# Refining a nanobody against a Frankiaceae DUF3090 protein

The target was a DUF3090 domain-containing protein from Frankiaceae: MQRFVFDPPERFVVGTVGQPGERAFYLQAAQSGQLVTIGLEKAEVTALAEGLSALLGQVGQQQGVPVPAAADVEVDLAPLQAPFEEDFHLGQLTVSWDGRRVFVEAAGLSQSQLGAPVSEEDLDSLRVGLSIQQTRAFIERARSIVAAGRPSCVLCGRPDGPDGHFCPRLN

The starting binder was a 117-residue nanobody: EVQLVESGGGLVQPGGSLTLSCAASGFNFQPYSMAWYRQAPGKKRELVAFIIFKNSTMYMDSVKGRFTISRDNAKNSVYLQMNSLRAEDTAVYYCAARNIGDEPGSWGQGTLVTVSS

Modelled complex:
């Protein structure tokens, strides 16, 4: 069991590796020469971005301070860092606010999620503490990564390109 | 068409418990994030909890440790177990299905929870 705590991380991003239609998704955090790479699915990236965005809205109301808009933050656009070996695969996320920082806690799959009794000491985990600015930047990158993925055509199952595709089943 | 139907709301004393249910239909339930939101009178709708496909969960601090979100993919349902209820938890609770990039987000009609002596 490994427990990583980066508060704050030097880098905290989601990204992809591979070609369109074959992309693997990863969450990465780095601090002081350590790199943690967590495998996850597109739906989990979406859920995390949505959860953090909702959290920032609530924090903005509670603090009386404007939350940065997408245009007001500098988004980290650099590729993920090699190597791409997962330290663990995502099973549990918790997002929270302690009055000063946003926290994301990511834990591996438990045995109950796989149909076996749970042992909490068996979970690998990462906890990161983020400023509001870092959180907004993370959200915008996550949204960009999700949006760059090609939706599948509901008629033929082929991925759409940037300009769509010519669907053989429409004609 | 996506449909979400909340139930289980009602009047409860402080310190009490309620279980909210949300039945989903009209879409492939399993890959979606499901969420509970609430709206108190005069307040904006706020996130309470998320759950994703493999039981990955997200909670806001105000409910952490008191509320538990869960899902049953075979029944196309999501639940919110609310314990140690406080007057501040009084709100209309809404179920939502969320998937950016594929389908529009959807809301249920809401179920009222009133916590009062």

The site combined a target helix, bearing acidic Glu44 and Glu50 around small Ala47, with a target strand running from Gly91 to Trp97. The nanobody's CDR2 loop lay against both, while CDR3 reached the helix. Numbering is sequential along each chain and follows no antibody scheme.

None of these binders was made or assayed; all structures and outcomes are predictions. Each trial changed the template, meaning the best design so far, and was compared with it. Residues belong to the binder unless labelled as the target's.

## Trial 1

Here is the call for Met58 to Leu: predicted binding was about flat. This CDR2 side chain kept its contact with target Leu93 and traded target Ala47 and Gly51 for Leu48. Either hydrophobic residue apparently suited the space between helix and strand. The template kept methionine.

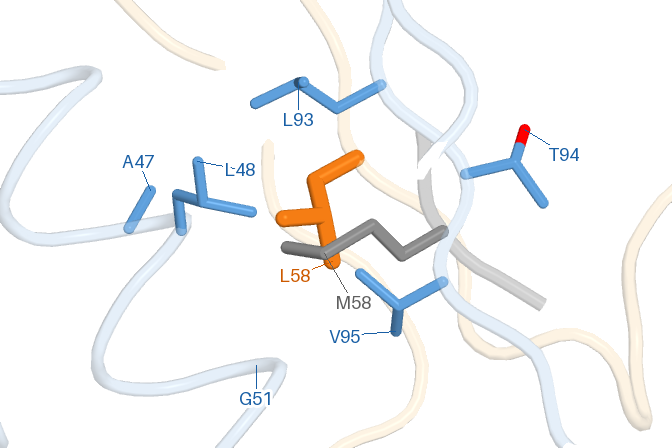
Met58 to Leu near target Ala47, Leu48 and Leu93, with the old side chain gray, the new one orange and target residues blue. Each close-up shows one of several predicted models, with close polar atoms joined by dashes; the description keeps to bonds found in a majority of the models.

## Trial 2

Status of Phe50 to Lys, Arg98 to Lys and Asn99 to Tyr: predicted affinity fell far below the template's. Arg98 had formed a salt bridge with target Glu50, and Phe50 had grazed the helix. The variant could not be placed reliably, so contacts could not explain the loss.

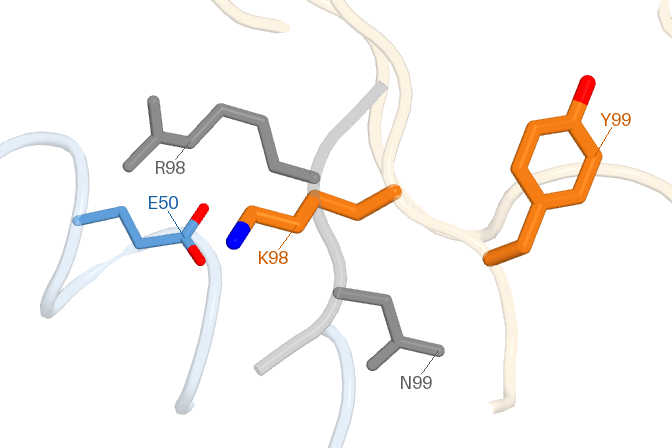
Arg98 to Lys and Asn99 to Tyr, overlaid on the template's pose beside target Glu50.

## Trial 3

It would seem that Lys54 to Arg, Ile100 to Asp and Asp102 to Glu left modelled affinity higher. The binder shifted, and each new residue formed a salt bridge: Arg54 with target Glu41, Asp100 with target Arg150, and Glu102 with target Arg143. Previously only Ile100 had made steady contact, against target Thr46. Better charge pairing plausibly helped, and all three changes entered the template.

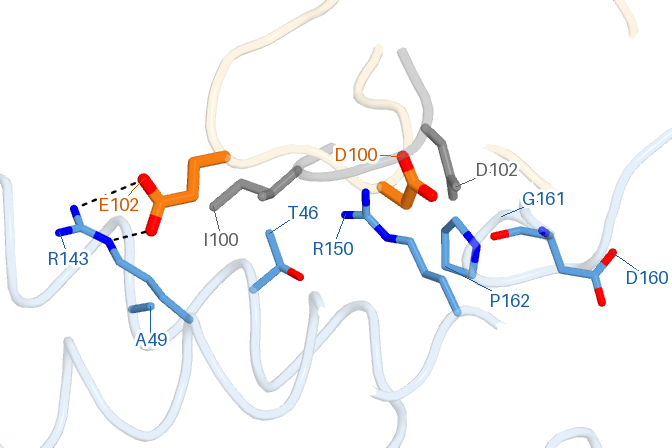
Ile100 to Asp and Asp102 to Glu near target Thr46, Arg143 and Arg150.

## Trial 4

With Ser33 to Asn, Met58 to Leu and Arg98 to Lys, the binder was predicted to hold the target about as firmly. Lys98 preserved the salt bridge to target Glu50, Leu58 still met target Leu93, and position 33 still only brushed target Ala43. The template stayed unchanged.

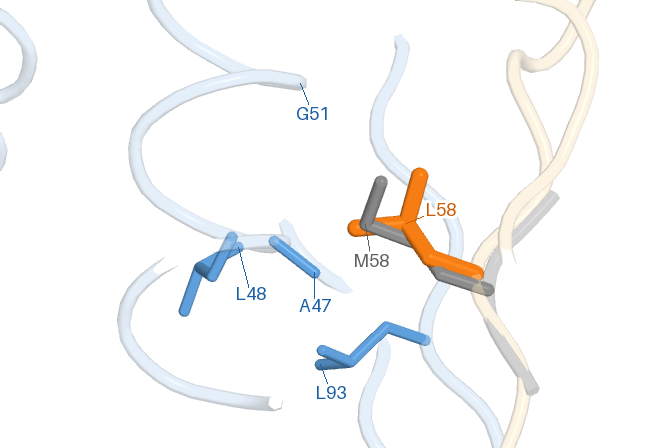
Met58 to Leu among target Ala47, Leu48, Gly51 and Leu93.

## Trial 5

The variant with Phe50 to Leu and Thr57 to Ile was predicted to be affinity-lowering. Leu50 kept target Ala47 but lost target Ala43. Thr57 had made backbone hydrogen bonds with target Gly91 and Leu93; in the shifted pose, Ile57 kept only the latter. Either loss could have mattered.

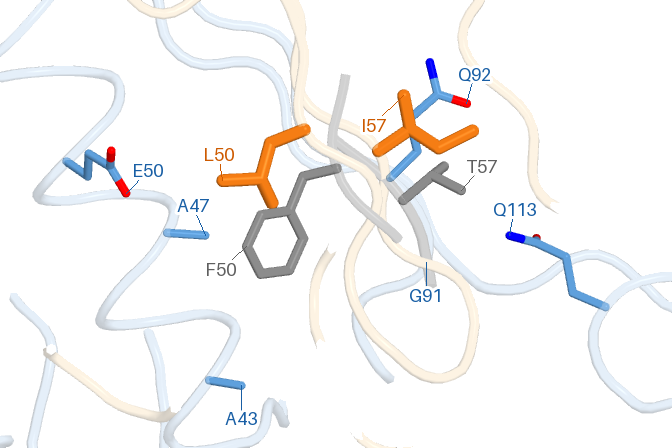
Phe50 to Leu and Thr57 to Ile near target Ala43, Ala47 and Gly91.

## Trial 6

The short version for Pro31 to Arg: worse predicted binding. Neither residue made steady contact from this CDR1 position, although the pose moved. Altered loop shape or added positive charge might have been responsible, but the contacts gave no answer.

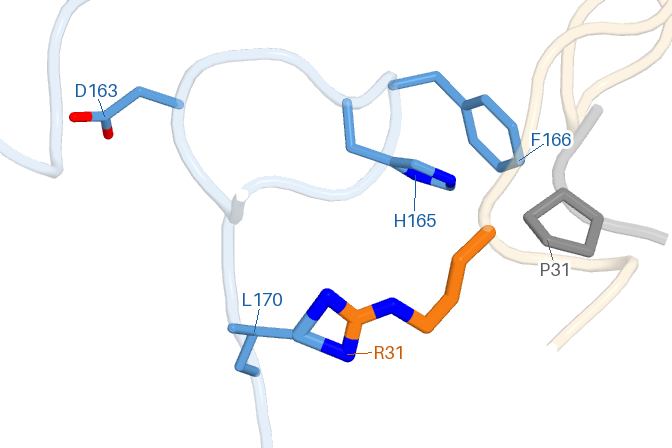
Pro31 to Arg with target Asp163, His165 and Phe166.

## Trial 7

For Thr57 to Gln, the call was that computed binding went down. The binder shifted, and both Ser56 and residue 57 lost their hydrogen bonds to the backbone of target Gly91. A side-chain change can thus disturb pairing made by the main chain.

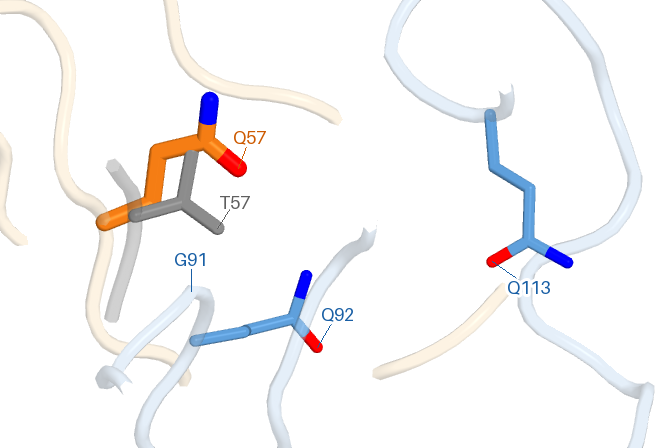
Thr57 to Gln beside target Gly91, Gln92 and Gln113.

## Trial 8

Status of Ile52 to Phe, Met58 to Trp and Arg98 to His: expected affinity diminished sharply. No dependable pose emerged. Tryptophan may have crowded target Ala47 and Leu93, and mostly neutral histidine would poorly replace arginine opposite target Glu50, but both ideas remained conjecture.

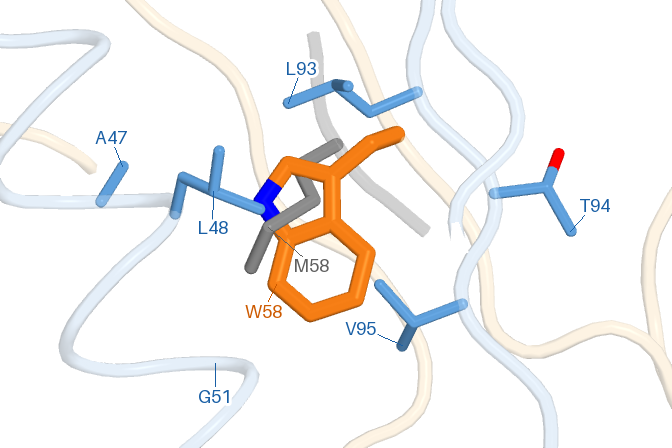
Met58 to Trp among target Ala47, Leu48, Leu93 and Val95.

## Trial 9

Pro31 to Asp, Met58 to Leu and Arg98 to Lys appeared to leave predicted affinity higher. Positions 58 and 98 kept their partners, and Asp31 made no steady contact. Elsewhere, Met60 gained packing against target Leu55, and Glu102 against target Ala49 and Glu50.

Leu58 and Lys98 had brought no gain in trial 4, which hinted at a role for Asp31 without isolating it. All three were carried forward.

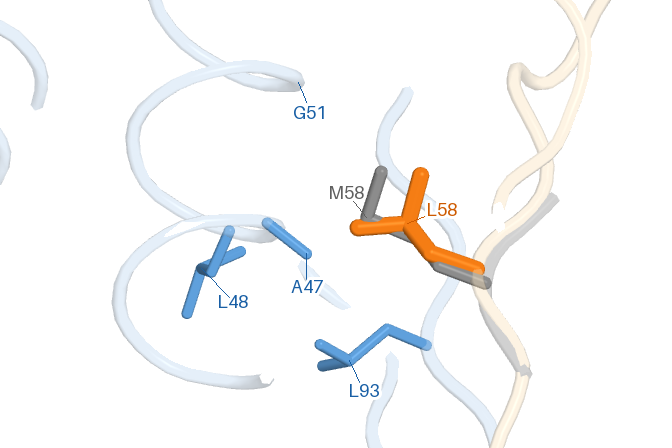
Met58 to Leu with target Ala47, Leu48, Gly51 and Leu93.

## Trial 10

With Ile52 to Asn, the modelled binder held the target far less firmly. Isoleucine had rested against target Glu41, Ala43 and Glu44, whereas asparagine hydrogen-bonded to target Glu44. The pose shifted, Tyr59 left target Gln92, and Glu102 lost its recent packing. That wider rearrangement may have outweighed the new bond.

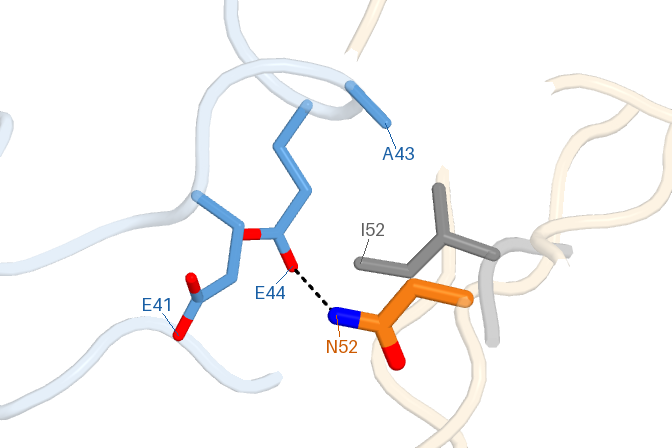
Ile52 to Asn beside target Glu41, Ala43 and Glu44.

## Trial 11

The variant with Ser33 to Phe and Glu102 to Leu was computed to be affinity-lowering. Phe33 reached target Thr46 as the binder moved. Leu102 still touched target Arg143 but lacked glutamate's salt bridge and helix contacts, a plausible cost of removing the charge.

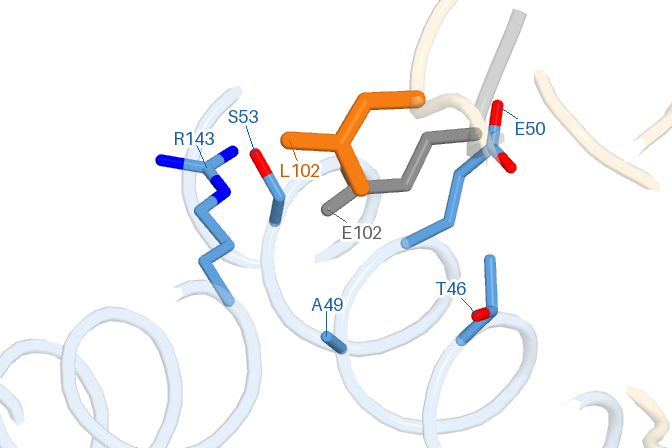
Glu102 to Leu near target Thr46, Glu50 and Arg143.

## Trial 12

The short version for Thr57 to Ser: binding was expected to be worse. Both backbone bonds to the target strand survived, but Ile52 and Glu102 lost some packing. With isoleucine and glutamine also disfavored, threonine's combination of branching and a hydroxyl may have mattered.

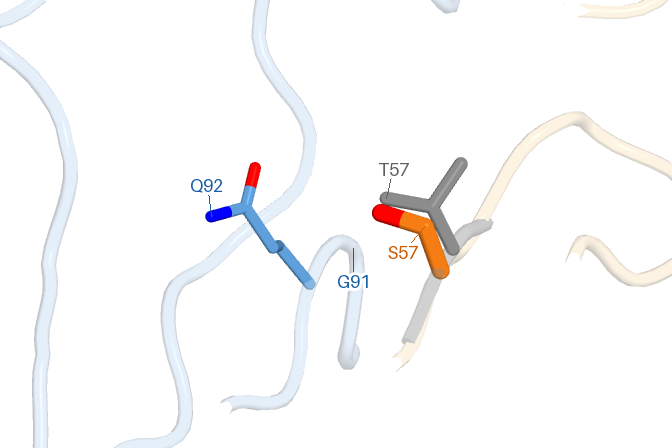
Thr57 to Ser beside target Gly91 and Gln92.

## Trial 13

Here is the call for Phe50 to His: predicted binding was up. Both rings lay against target Ala47, while Arg54 recovered its lapsed salt bridge with target Glu41. A smaller, more polar ring may have better suited the neighborhood of target Glu50. His50 joined the template.

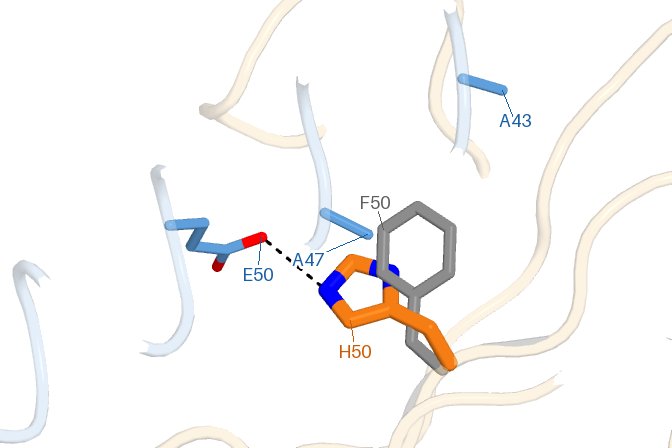
Phe50 to His near target Ala43, Ala47 and Glu50.

## Trial 14

Status of Arg54 to Tyr, Ser56 to Asp and Tyr59 to Val: computed affinity dropped steeply. Tyr54 gave up the salt bridge to target Glu41. Asp56 put negative charge beside target Glu44, where serine had made a hydrogen bond, and Val59 lost contact with target Gln92 and backbone pairing with target Val95. Any of these could have contributed.

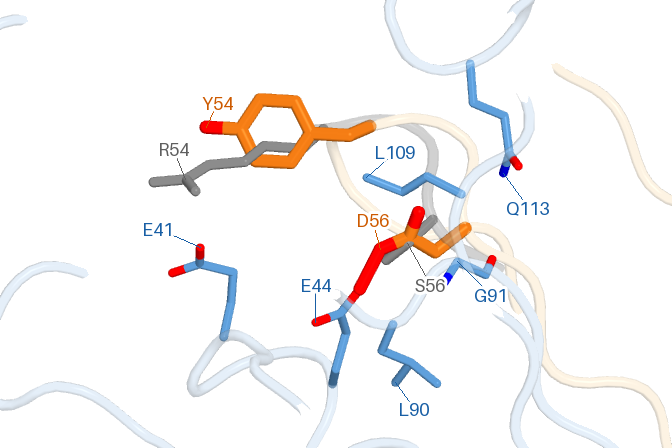
Arg54 to Tyr and Ser56 to Asp near target Glu41, Glu44 and Gly91.

## Trial 15

It would seem that Asn28 to Thr, Asn99 to Ser and Gly101 to Asp left predicted affinity about where it was. Asp101 turned a glancing contact with target Arg150 into a salt bridge, while Thr28 and Ser99 only skimmed the target. Lys64 lost its hydrogen bond to target Thr94, perhaps offsetting the gain. None was kept.

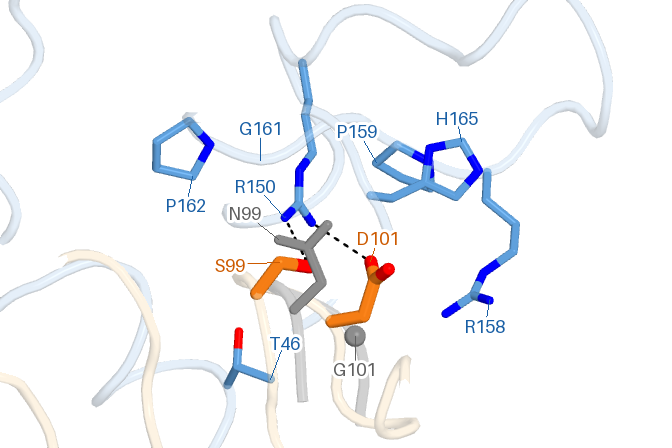
Asn99 to Ser and Gly101 to Asp near target Arg150 and Gly161.

## Trial 16

With Phe53 to Ile and Tyr59 to Lys, the binder was predicted to hold much less firmly. Position 53 had no steady contact before or after. Lys59 retained the backbone pairing but lost tyrosine's packing against target Gln92, and Ile52 and Lys64 also lost contacts. These differences only partly explained so large a fall.

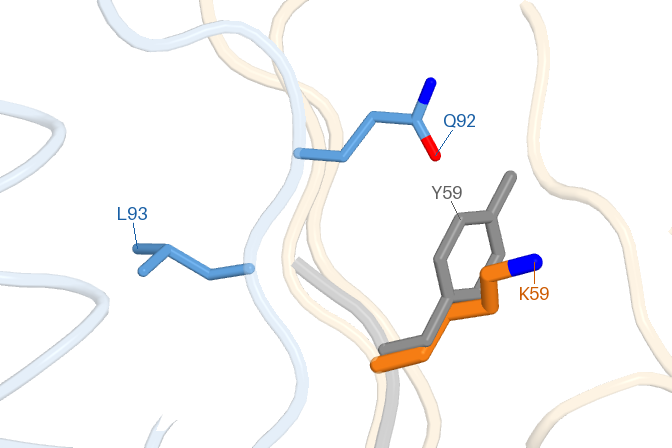
Tyr59 to Lys beside target Gln92 and Leu93.

## Trial 17

The variant with Ser33 to Asn and Ile52 to Ser was modelled as affinity-enhancing, and it became the template. Ser52 exchanged isoleucine's broader packing for a hydrogen bond and close contact with target Glu44. Arg54 moved its salt bridge from target Glu41 to Glu44 and bonded to the backbone of target Leu90, while Phe53 met target Glu41.

Serine's small size may have allowed an arrangement that Asn52 had not. Asn33 still only grazed target Ala43, though its contribution could not be excluded.

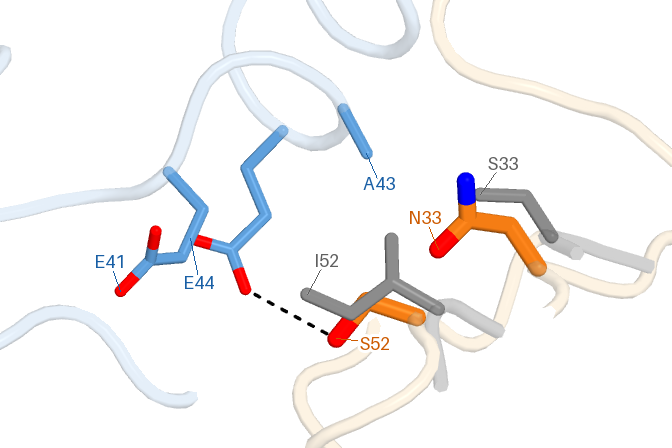
Ile52 to Ser and Ser33 to Asn near target Glu41, Ala43 and Glu44.

## Trial 18

The short version for Ser52 to Tyr, Phe53 to Gly and Gly105 to Tyr: far worse predicted binding. Tyr52 covered more of the helix but lost the hydrogen bond to target Glu44. Positions 53 and 54 no longer packed against target Glu41, and Tyr105 found no steady partner. Disruption of the CDR2 tip was a likely cause.

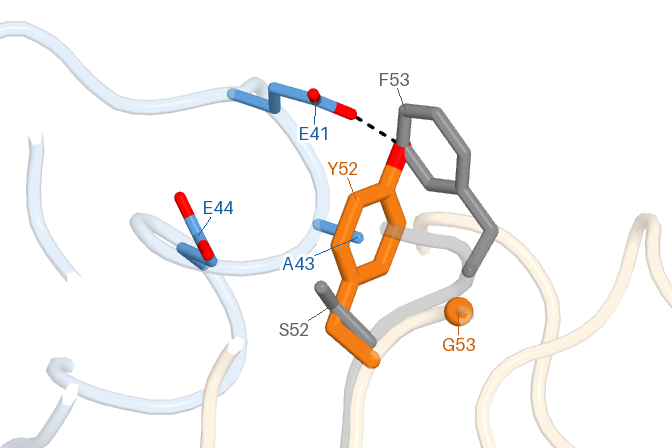
Ser52 to Tyr and Phe53 to Gly near target Glu41, Ala43 and Glu44.

## What this target wants from a binder

The best design came from trial 17 and was predicted to bind far better than the start: EVQLVESGGGLVQPGGSLTLSCAASGFNFQDYNMAWYRQAPGKKRELVAHISFRNSTLYMDSVKGRFTISRDNAKNSVYLQMNSLRAEDTAVYYCAAKNDGEEPGSWGQGTLVTVSS

It carried Asp31, Asn33, His50, Ser52, Arg54, Leu58, Lys98, Asp100 and Glu102, and its interface was modelled with confidence.

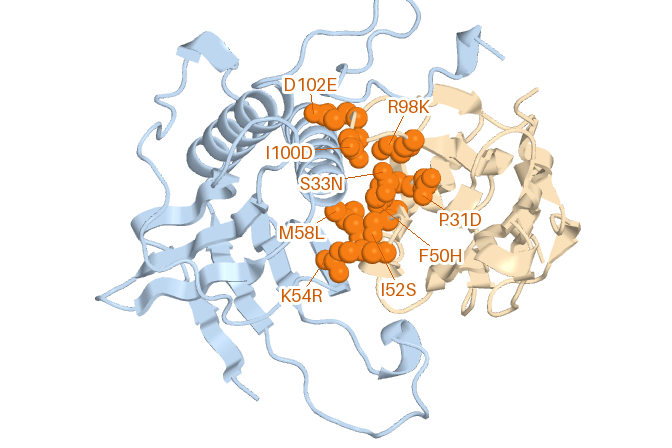
The final complex, with the target pale blue, the binder pale orange and side chains that differ from the start as orange spheres.

The predictions favored backbone pairing of Thr57, Tyr59 and Asp61 with the target strand, with threonine preferred at 57. Leucine or methionine at 58 suited the hydrophobic patch around target Ala47 and Leu93, supported by Met60, and histidine was the best residue tried at 50.

Around that core, they favored complementary polar groups. Small hydroxyl side chains at 52 and 56, together with Arg54, engaged target Glu44. Lysine or arginine at 98 paired with target Glu50, and an acidic CDR3 brought Glu102 to target Arg143.

As single changes, the predictions disfavored Arg31, Asn52, and glutamine or serine at 57. With less certainty, because they came in combinations, they also argued against bulky aromatics at 52 or 58, an acid at 56, replacing Tyr59, and removing the charge at 54, 98 or 102.